User: What is the target?

Expert: It is a cupin domain-containing protein from Caulobacter, possibly just one domain of the full protein.

User: Here are the sequences. Where does this 73-residue minibinder sit?

Target: MRRPRLWTLATLCLAASACAPPAAKAPQVAAGPGQCGGSVIPPQVRLTPAEIAALPSSGKPGGVQTTVLYGDPGQPGLYTAMLAIPAGFVLAAHTHEDTRTTTVVSGTWSIGYGRKFDVAQTKALPPGSLYSEPKTVAHFGTAKDGPVVLYVTGCGPSNTVFVDPPAPPASR

Starting binder: MSEQEENIESFLLQLYYLGFTPEEKEKFRELFKKYPGVDKKELQKEAKEIAKDPDFEKSLKEAEEYLKKRFGK

Backbone model:
């Protein structure tokens, strides 16, 4: 026997998930690097698309409409926001102070990485696609193929900093 | 382009994201050009405040009042 007894204890914990009573008690292991460490845990949510459509959104007509689905992007902690992006919108190169992941819910989002908008460097992402926005990594995008809905999840506080002023020339 | 002009254009990209019109963005450009002491951090803070409730009349008025208080005579 060259396996420590710790290995057998770990196996016991794994084997219990289907056949044993719930192991109610042990405190969860503290979050490692990359977990969102906000001290306030938002309430549970389960939202249908109809319920989401009834939530308040921010943004002027013709701009990106933002709906907070979970947490608060302005505060420490996990958040998810919905972005409704108008057809033809060009999002110049920018960064966020948090790492985010983004799911394409509807439409085709053309997204690239870099400090200067370049449509030739974009990849068209249809519904069901996912991409990452690593902290401080510049990226850009366009809804050139019609309106887009994105779900963005990150670890607040978040921000948006444009890093290519002047903006890339508008499509001429 | 000067650093001030670059910072203003970056701020105006945040207003474009929120749906401000070209005419509305020109009013903000004219306003911030009057105050050469405004730096990138202040413009980022202003954009964040506008994003909470993006309304042209309110946001322009509040920005002007802030700038007069901070940099005015």
């Amino acid at each position: 026997m060259r396996r420590p007894r710790l290995w057998t204890l770990a196996t016991l914990c794994l084997a219990a998930s289907a056949c044993a009573p719930p192991a109610a008690k042990a405190p969860q292991v503290a979050a490692g690097p990359g977990q969102c460490g906000g001290s306030v845990i938002p309430p549970q949510v389960r939202l249908t698309p109809a319920e989401i459509a009834a939530l308040p959104s921010s943004g002027k007509p013709g701009g990106v409409q933002t709906t907070v689905l979970y947490g608060d992007p302005g505060q420490p902690g996990l958040y998810t926001a919905m972005l409704a992006i108008p057809a033809g919108f060009v999002l110049a190169a920018h960064t966020h102070e948090d790492t985010r992941t983004t799911t394409v819910v509807s439409g085709t989002w053309s997204i690239g990485y870099g400090r200067k908008f370049d449509v030739a460097q974009t990849k068209a992402l249809p519904p069901g696609s996912l991409y990452s926005e690593p902290k401080t990594v510049a990226h850009f995008g366009t809804a050139k193929d019609g309106p887009v809905v994105l779900y963005v999840t990150g670890c607040g506080p978040s921000n948006t900093v444009f890093v290519d002023p002047p903006a890339p020339p508008a499509s001429r | 382009m000067s650093e001030q002009e670059e910072n203003i254009e970056s701020f105006l990209l945040q207003l474009y994201y929120l749906g401000f019109t070209p005419e509305e963005k020109e009013k903000f450009r004219e306003l911030f050009k009057k105050y050469p002491g405004v730096d990138k951090k202040e413009l980022q803070k202003e954009a964040k405040e506008i994003a909470k409730d993006p309304d042209f009349e309110k946001s322009l008025k509040e920005a002007e009042e802030y700038l007069k208080k901070r940099f005015g005579k």

Expert: The site combines target strand residues, including Phe89 and Leu91, with a glycine-rich loop around Lys60 and a proline-rich stretch running from Ser158 to Pro169. The binder's first helix lies across it, with Leu13, Gln14 and Tyr17 facing the target. All structures and outcomes here are computed by a structural model, so they are plausible predictions that no measurement has verified.

User: What does Ser10Asn do to the starting binder?

Expert: It ranks higher and becomes the current lead. Ser10, in the first helix, hydrogen-bonds to the backbone of target Phe162. Asparagine keeps that bond and also rests against target Phe162 and Pro165, so its larger amide probably fills the space better. Binder Met1, Leu13 and Arg29 also gain contacts with target Pro168, Pro166 and Pro169, respectively.

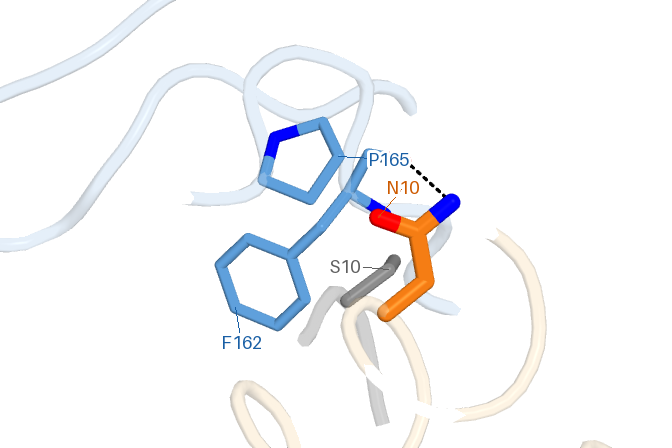
Ser10Asn beside target Phe162 and Pro165, with the old side chain gray, the new one orange and target residues blue. Only one of the repeated predictions is pictured each time, with dashes for its possible hydrogen bonds; a bond that most other predictions lack is treated as absent in the text.

User: With Asn10 in place, what about Phe20Met?

Expert: That ranks far lower. Phe20, in the loop after the first helix, lies against target Lys60, and with methionine the model cannot place the binder reliably. A flat, rigid ring may support the lysine's hydrocarbon stem better than a flexible chain does.

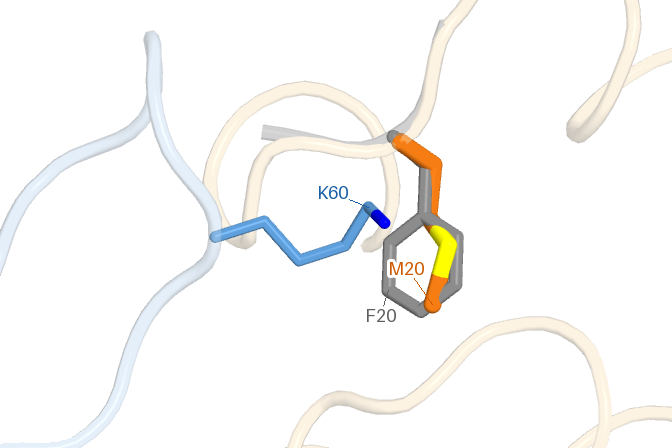
Phe20Met near target Lys60, laid onto the earlier pose.

User: And Lys25Arg?

Expert: It ranks about level, so the current lead stays. Lys25, in the second helix, has no lasting hold on the target, whereas arginine reaches target Pro168. However, the proline contacts gained by binder Met1, Leu13 and Arg29 disappear, which may cancel the benefit.

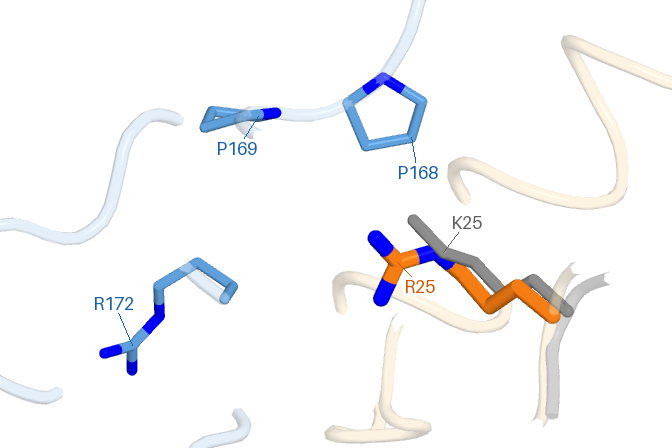
Lys25Arg with target Pro168, Pro169 and Arg172.

User: How does Gln44Met fare?

Expert: Far lower than the current lead. Gln44, in the third helix, only grazes target Val161, and methionine makes no consistent contact. The binder shifts: its Tyr17 meets target Phe162 and its Ala51 meets target Lys60, while contacts with target Gly59, Pro168 and Pro169 are lost. The old glutamine's faint contact does not explain so large an effect.

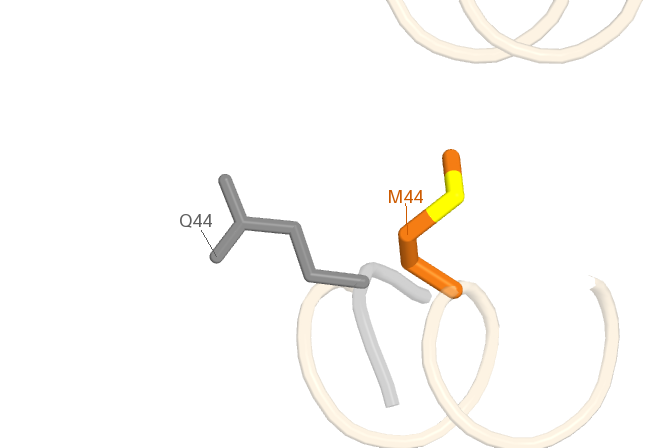
Gln44Met, with the old binder laid onto the new pose and no target residue close enough to draw.

User: What happens with Leu13Val + Pro54Leu?

Expert: The pair ranks far lower, with no dependable binding arrangement predicted. Leu13, in the first helix, nestles among target Ala92, Phe162, Pro165 and Pro166, while Pro54, in a loop, leans on target Gly59 and Lys60. Valine has less reach and suits helices less well, and replacing proline loosens a loop. Either could be responsible.

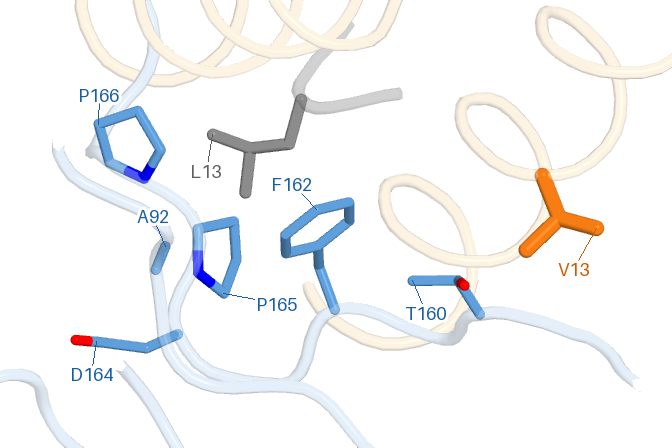
Leu13Val laid onto the earlier pose, among target Ala92, Phe162, Pro165 and Pro166.

User: And Tyr16Glu + Leu18Pro?

Expert: This design ranks far lower too, and its position on the target is uncertain. Both changes lie late in the first helix. Tyr16 touches target Phe89 and hydrogen-bonds to the backbone of target Val90, while Leu18 bonds backbone to backbone with target Lys60. Proline could distort that helix end, although glutamate's share cannot be separated.

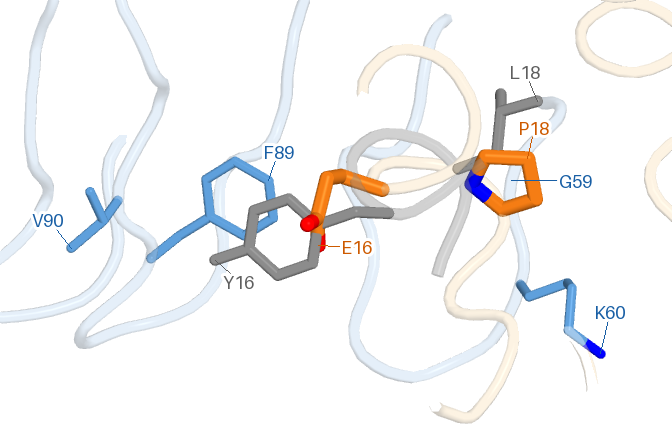
Leu18Pro and Tyr16Glu laid onto the earlier pose, near target Gly59, Lys60, Phe89 and Val90.

User: What about Asn10Gln + Tyr16Asp?

Expert: The ranking is essentially unchanged, and neither change is kept. Glutamine loses the hydrogen bond to target Phe162 and only skims target residues 162 to 164. Aspartate gives up tyrosine's bond to target Val90 and just brushes target Gly63 and Phe89. Binder Met1, Glu6 and Glu9 now meet target Pro166, replacing other proline contacts and perhaps compensating. Tyr16's ring is apparently dispensable here.

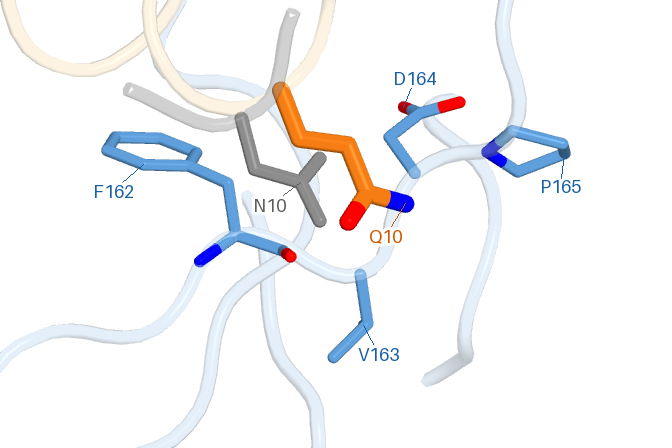
Asn10Gln beside target Phe162, Val163, Asp164 and Pro165.

User: How does Asn10Val + Pro54His compare?

Expert: It ranks far lower, and the model finds no convincing placement. Valine's branched, nonpolar side chain cannot make Asn10's hydrogen bond, and histidine replaces the compact ring beside target Gly59 and Lys60. Both designs that replace Pro54 fare poorly, but each carries a second change, so proline's importance remains an inference.

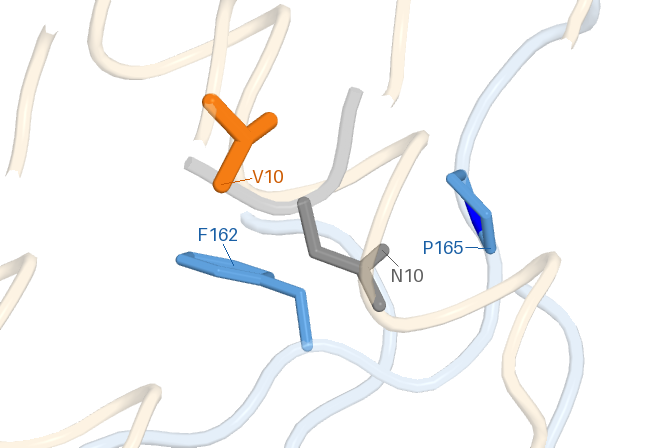
Asn10Val near target Phe162 and Pro165, laid onto the earlier pose.

User: What does Tyr16Gly do?

Expert: The design ranks far lower and has no reliable docking position. Glycine removes the side chain that meets target Phe89 and Val90. Since the design with aspartate holds level without tyrosine's ring, the likelier trouble is that glycine's flexibility weakens the first helix.

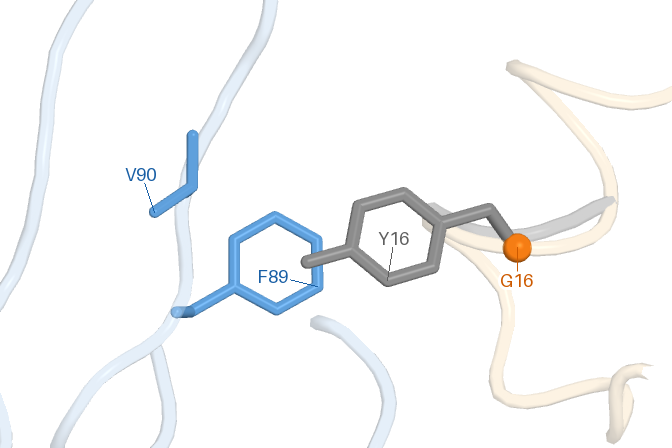
Tyr16Gly laid onto the earlier pose, beside target Phe89 and Val90.

User: And Arg29Val + Ala51Ser?

Expert: Together they rank lower. Arg29, in the second helix, reaches target Pro169, which the shorter valine does not. Ala51, in the third helix, makes a backbone hydrogen bond to target Ser58, which serine only grazes. Binder Met1 also leaves target Pro168. Contacts thin out at both places, so neither change can take the blame alone.

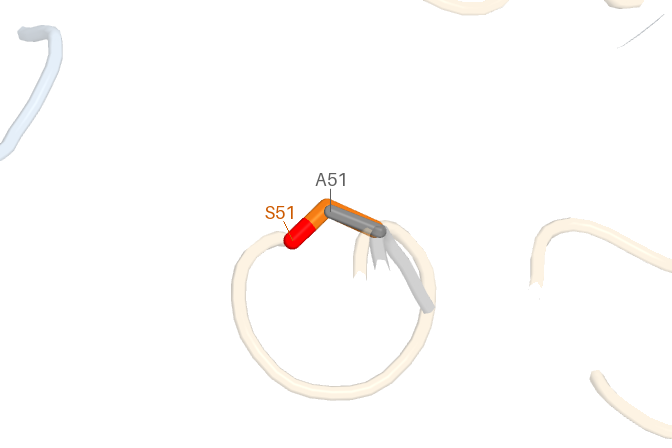
Ala51Ser, with no target residue close enough to draw.

User: Where does Tyr17His + Leu18Met rank?

Expert: Far lower. These first-helix positions keep their backbone hydrogen bonds to target Val64 and Lys60. Histidine still touches target Phe89 and Leu91 but loses tyrosine's packing against target Val64, and binder Arg29 leaves target Pro169. A smaller, more polar ring may cover this hydrophobic patch poorly, though methionine could contribute. The backbone bonds alone seem insufficient.

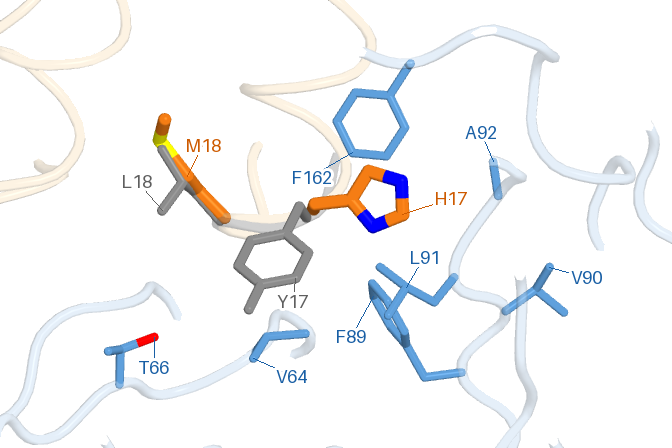
Tyr17His and Leu18Met with target residues including Val64, Phe89 and Leu91.

User: What about Glu6Ser?

Expert: It ranks far lower, leaving the binder's placement unresolved. Glu6, early in the first helix, rests against target Pro165. Serine may be too short to reach it and is less favorable in a helix, though that modest contact hardly accounts for the size of the drop.

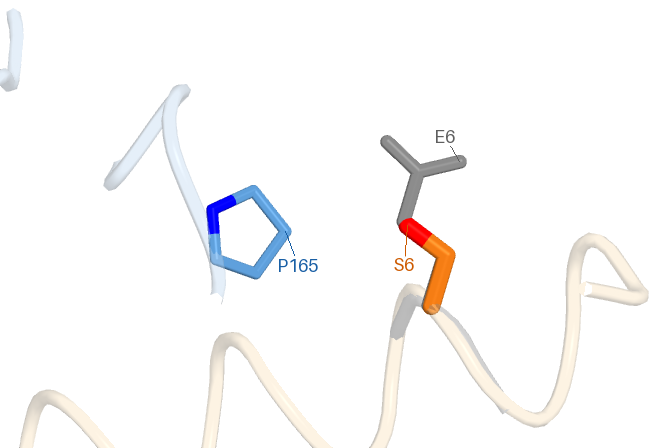
Glu6Ser near target Pro165, laid onto the earlier pose.

User: How about Gly19Ala?

Expert: This change ranks far lower, with no trustworthy complex predicted. Gly19 sits in the loop just past the first helix, lightly touching target residues Lys60 to Gly63. An added methyl group may crowd that target loop, or the binder's turn may need backbone angles that glycine adopts more easily.

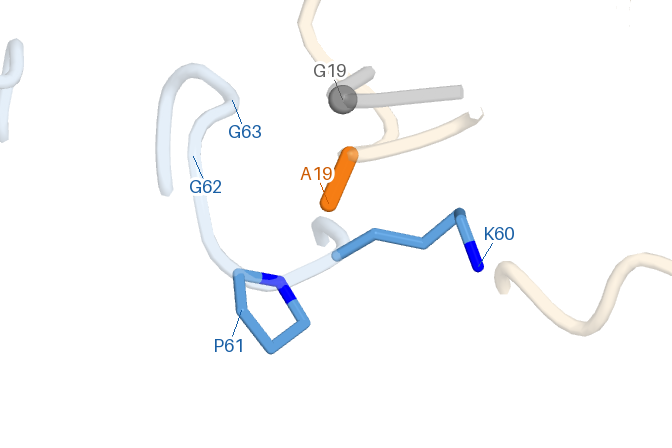
Gly19Ala laid onto the earlier pose, beside target Lys60, Pro61, Gly62 and Gly63.

User: What does Arg29Leu give?

Expert: A design that ranks lower. Like valine, leucine fails to hold target Pro169, and binder Met1 again loses target Pro168. This single change suggests that arginine's long reach helps secure the proline-rich stretch, and that a shorter hydrophobic side chain is no substitute.

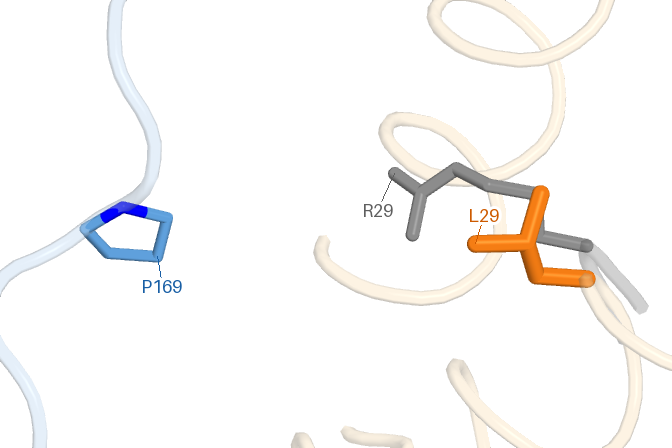
Arg29Leu near target Pro169.

User: And Leu13Pro + Arg29Lys?

Expert: They rank far lower, and the model cannot settle on a placement. Proline removes the leucine beside target Ala92 and Phe162 and interrupts the helix's backbone hydrogen bonding. Lysine retains much of arginine's length and its charge. Other replacements of Arg29 cost less, so proline is the likelier cause, though it is not isolated.

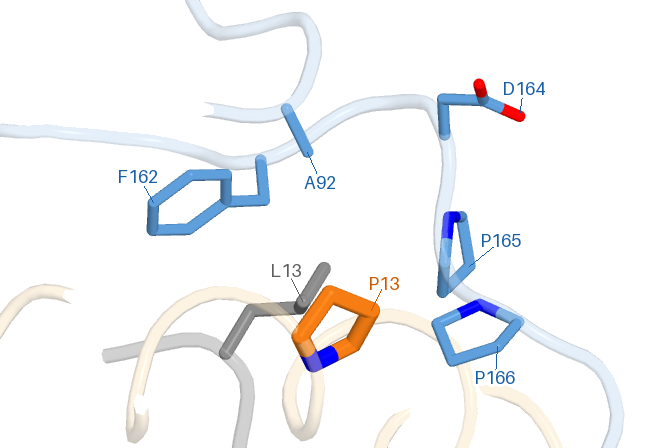
Leu13Pro laid onto the earlier pose, among target Ala92, Phe162, Pro165 and Pro166.

User: How does Phe20Asp fare?

Expert: It ranks far lower, without a credible docked arrangement. Aspartate could in principle pair with the charge of target Lys60, but it removes the ring lying along that side chain. Taken with the methionine result, this suggests the position needs a broad aromatic surface.

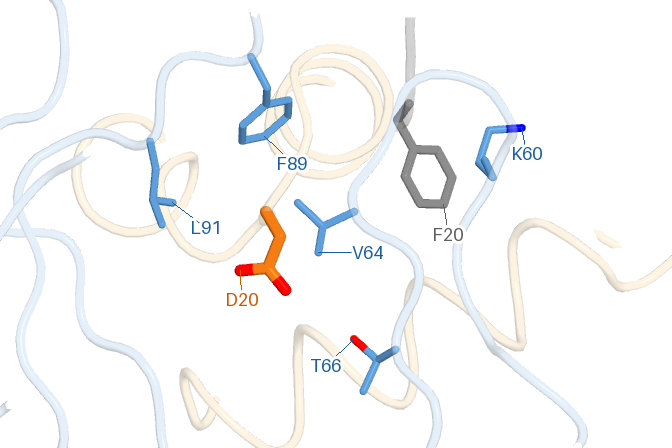
Phe20Asp laid onto the earlier pose, near target Lys60, Val64, Thr66, Phe89 and Leu91.

User: What happens with Tyr16Asp + Phe32Leu?

Expert: This pair ranks higher and becomes the current lead, keeping Asn10. Aspartate loses the bond to target Val90 and only brushes target Phe89. Position 32, in the second helix, has no persistent target contact as either residue. The contacts do not explain the gain. The binder's own packing may improve, but neither change is tested alone.

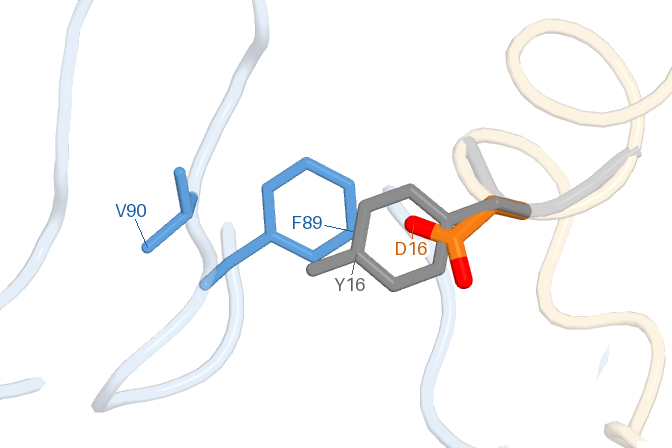
Tyr16Asp beside target Phe89 and Val90.

User: On that design, what does Lys48Leu do?

Expert: It ranks lower, so Lys48 stays. From the third helix, lysine hydrogen-bonds to the backbone of target Ser158. Leucine's side chain cannot donate such a bond and makes no lasting target contact, which probably explains the decline.

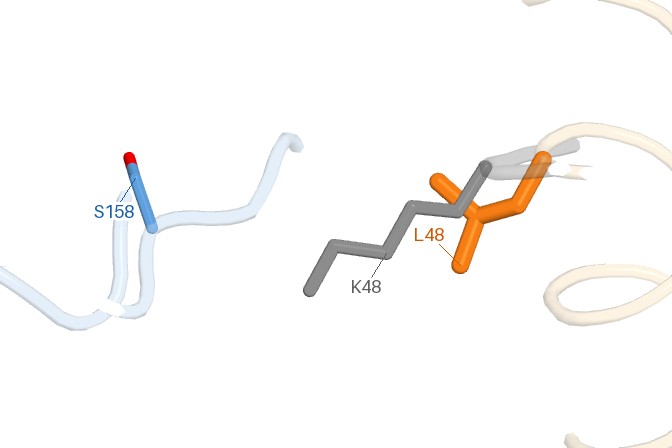
Lys48Leu near target Ser158.

User: Which design is best overall?

Expert: The one carrying Ser10Asn + Tyr16Asp + Phe32Leu. It ranks far higher than the starting binder, and its interface is predicted with confidence.

Final binder: MSEQEENIENFLLQLDYLGFTPEEKEKFRELLKKYPGVDKKELQKEAKEIAKDPDFEKSLKEAEEYLKKRFGK

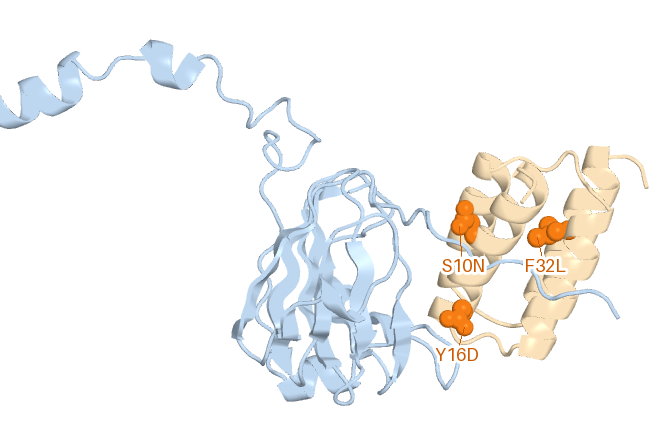
The final complex, with the target pale blue, the binder pale orange and the side chains that differ from the start as orange spheres.

User: What does this target want from a binder?

Expert: The predictions favor an intact first helix that combines hydrophobic packing with hydrogen bonds to the target's backbone. Binder Asn10 and Gln14 supply amides for the backbones of target Phe162 and Thr160. Leu13 provides a hydrophobic side chain against target Ala92 and Phe162, and Tyr17 a large ring over target Val64 and Leu91, though changes at both come only in pairs.

Around target Lys60, the favored arrangement is binder Leu18's backbone bond, glycine at 19, aromatic Phe20, a salt bridge from Glu24 and compact Pro54. Long, charged side chains suit the edges: binder Glu6 by target Pro165, Arg29 by target Pro169 and Lys48 by target Ser158. Binder position 16 can do without a ring, and aspartate there is favored alongside Leu32.

The predictions argue against glycine or proline within the first helix, enlarging Gly19, removing Phe20's ring, shortening Glu6, and putting the tested hydrophobic side chains in place of Arg29, Gln44 or Lys48.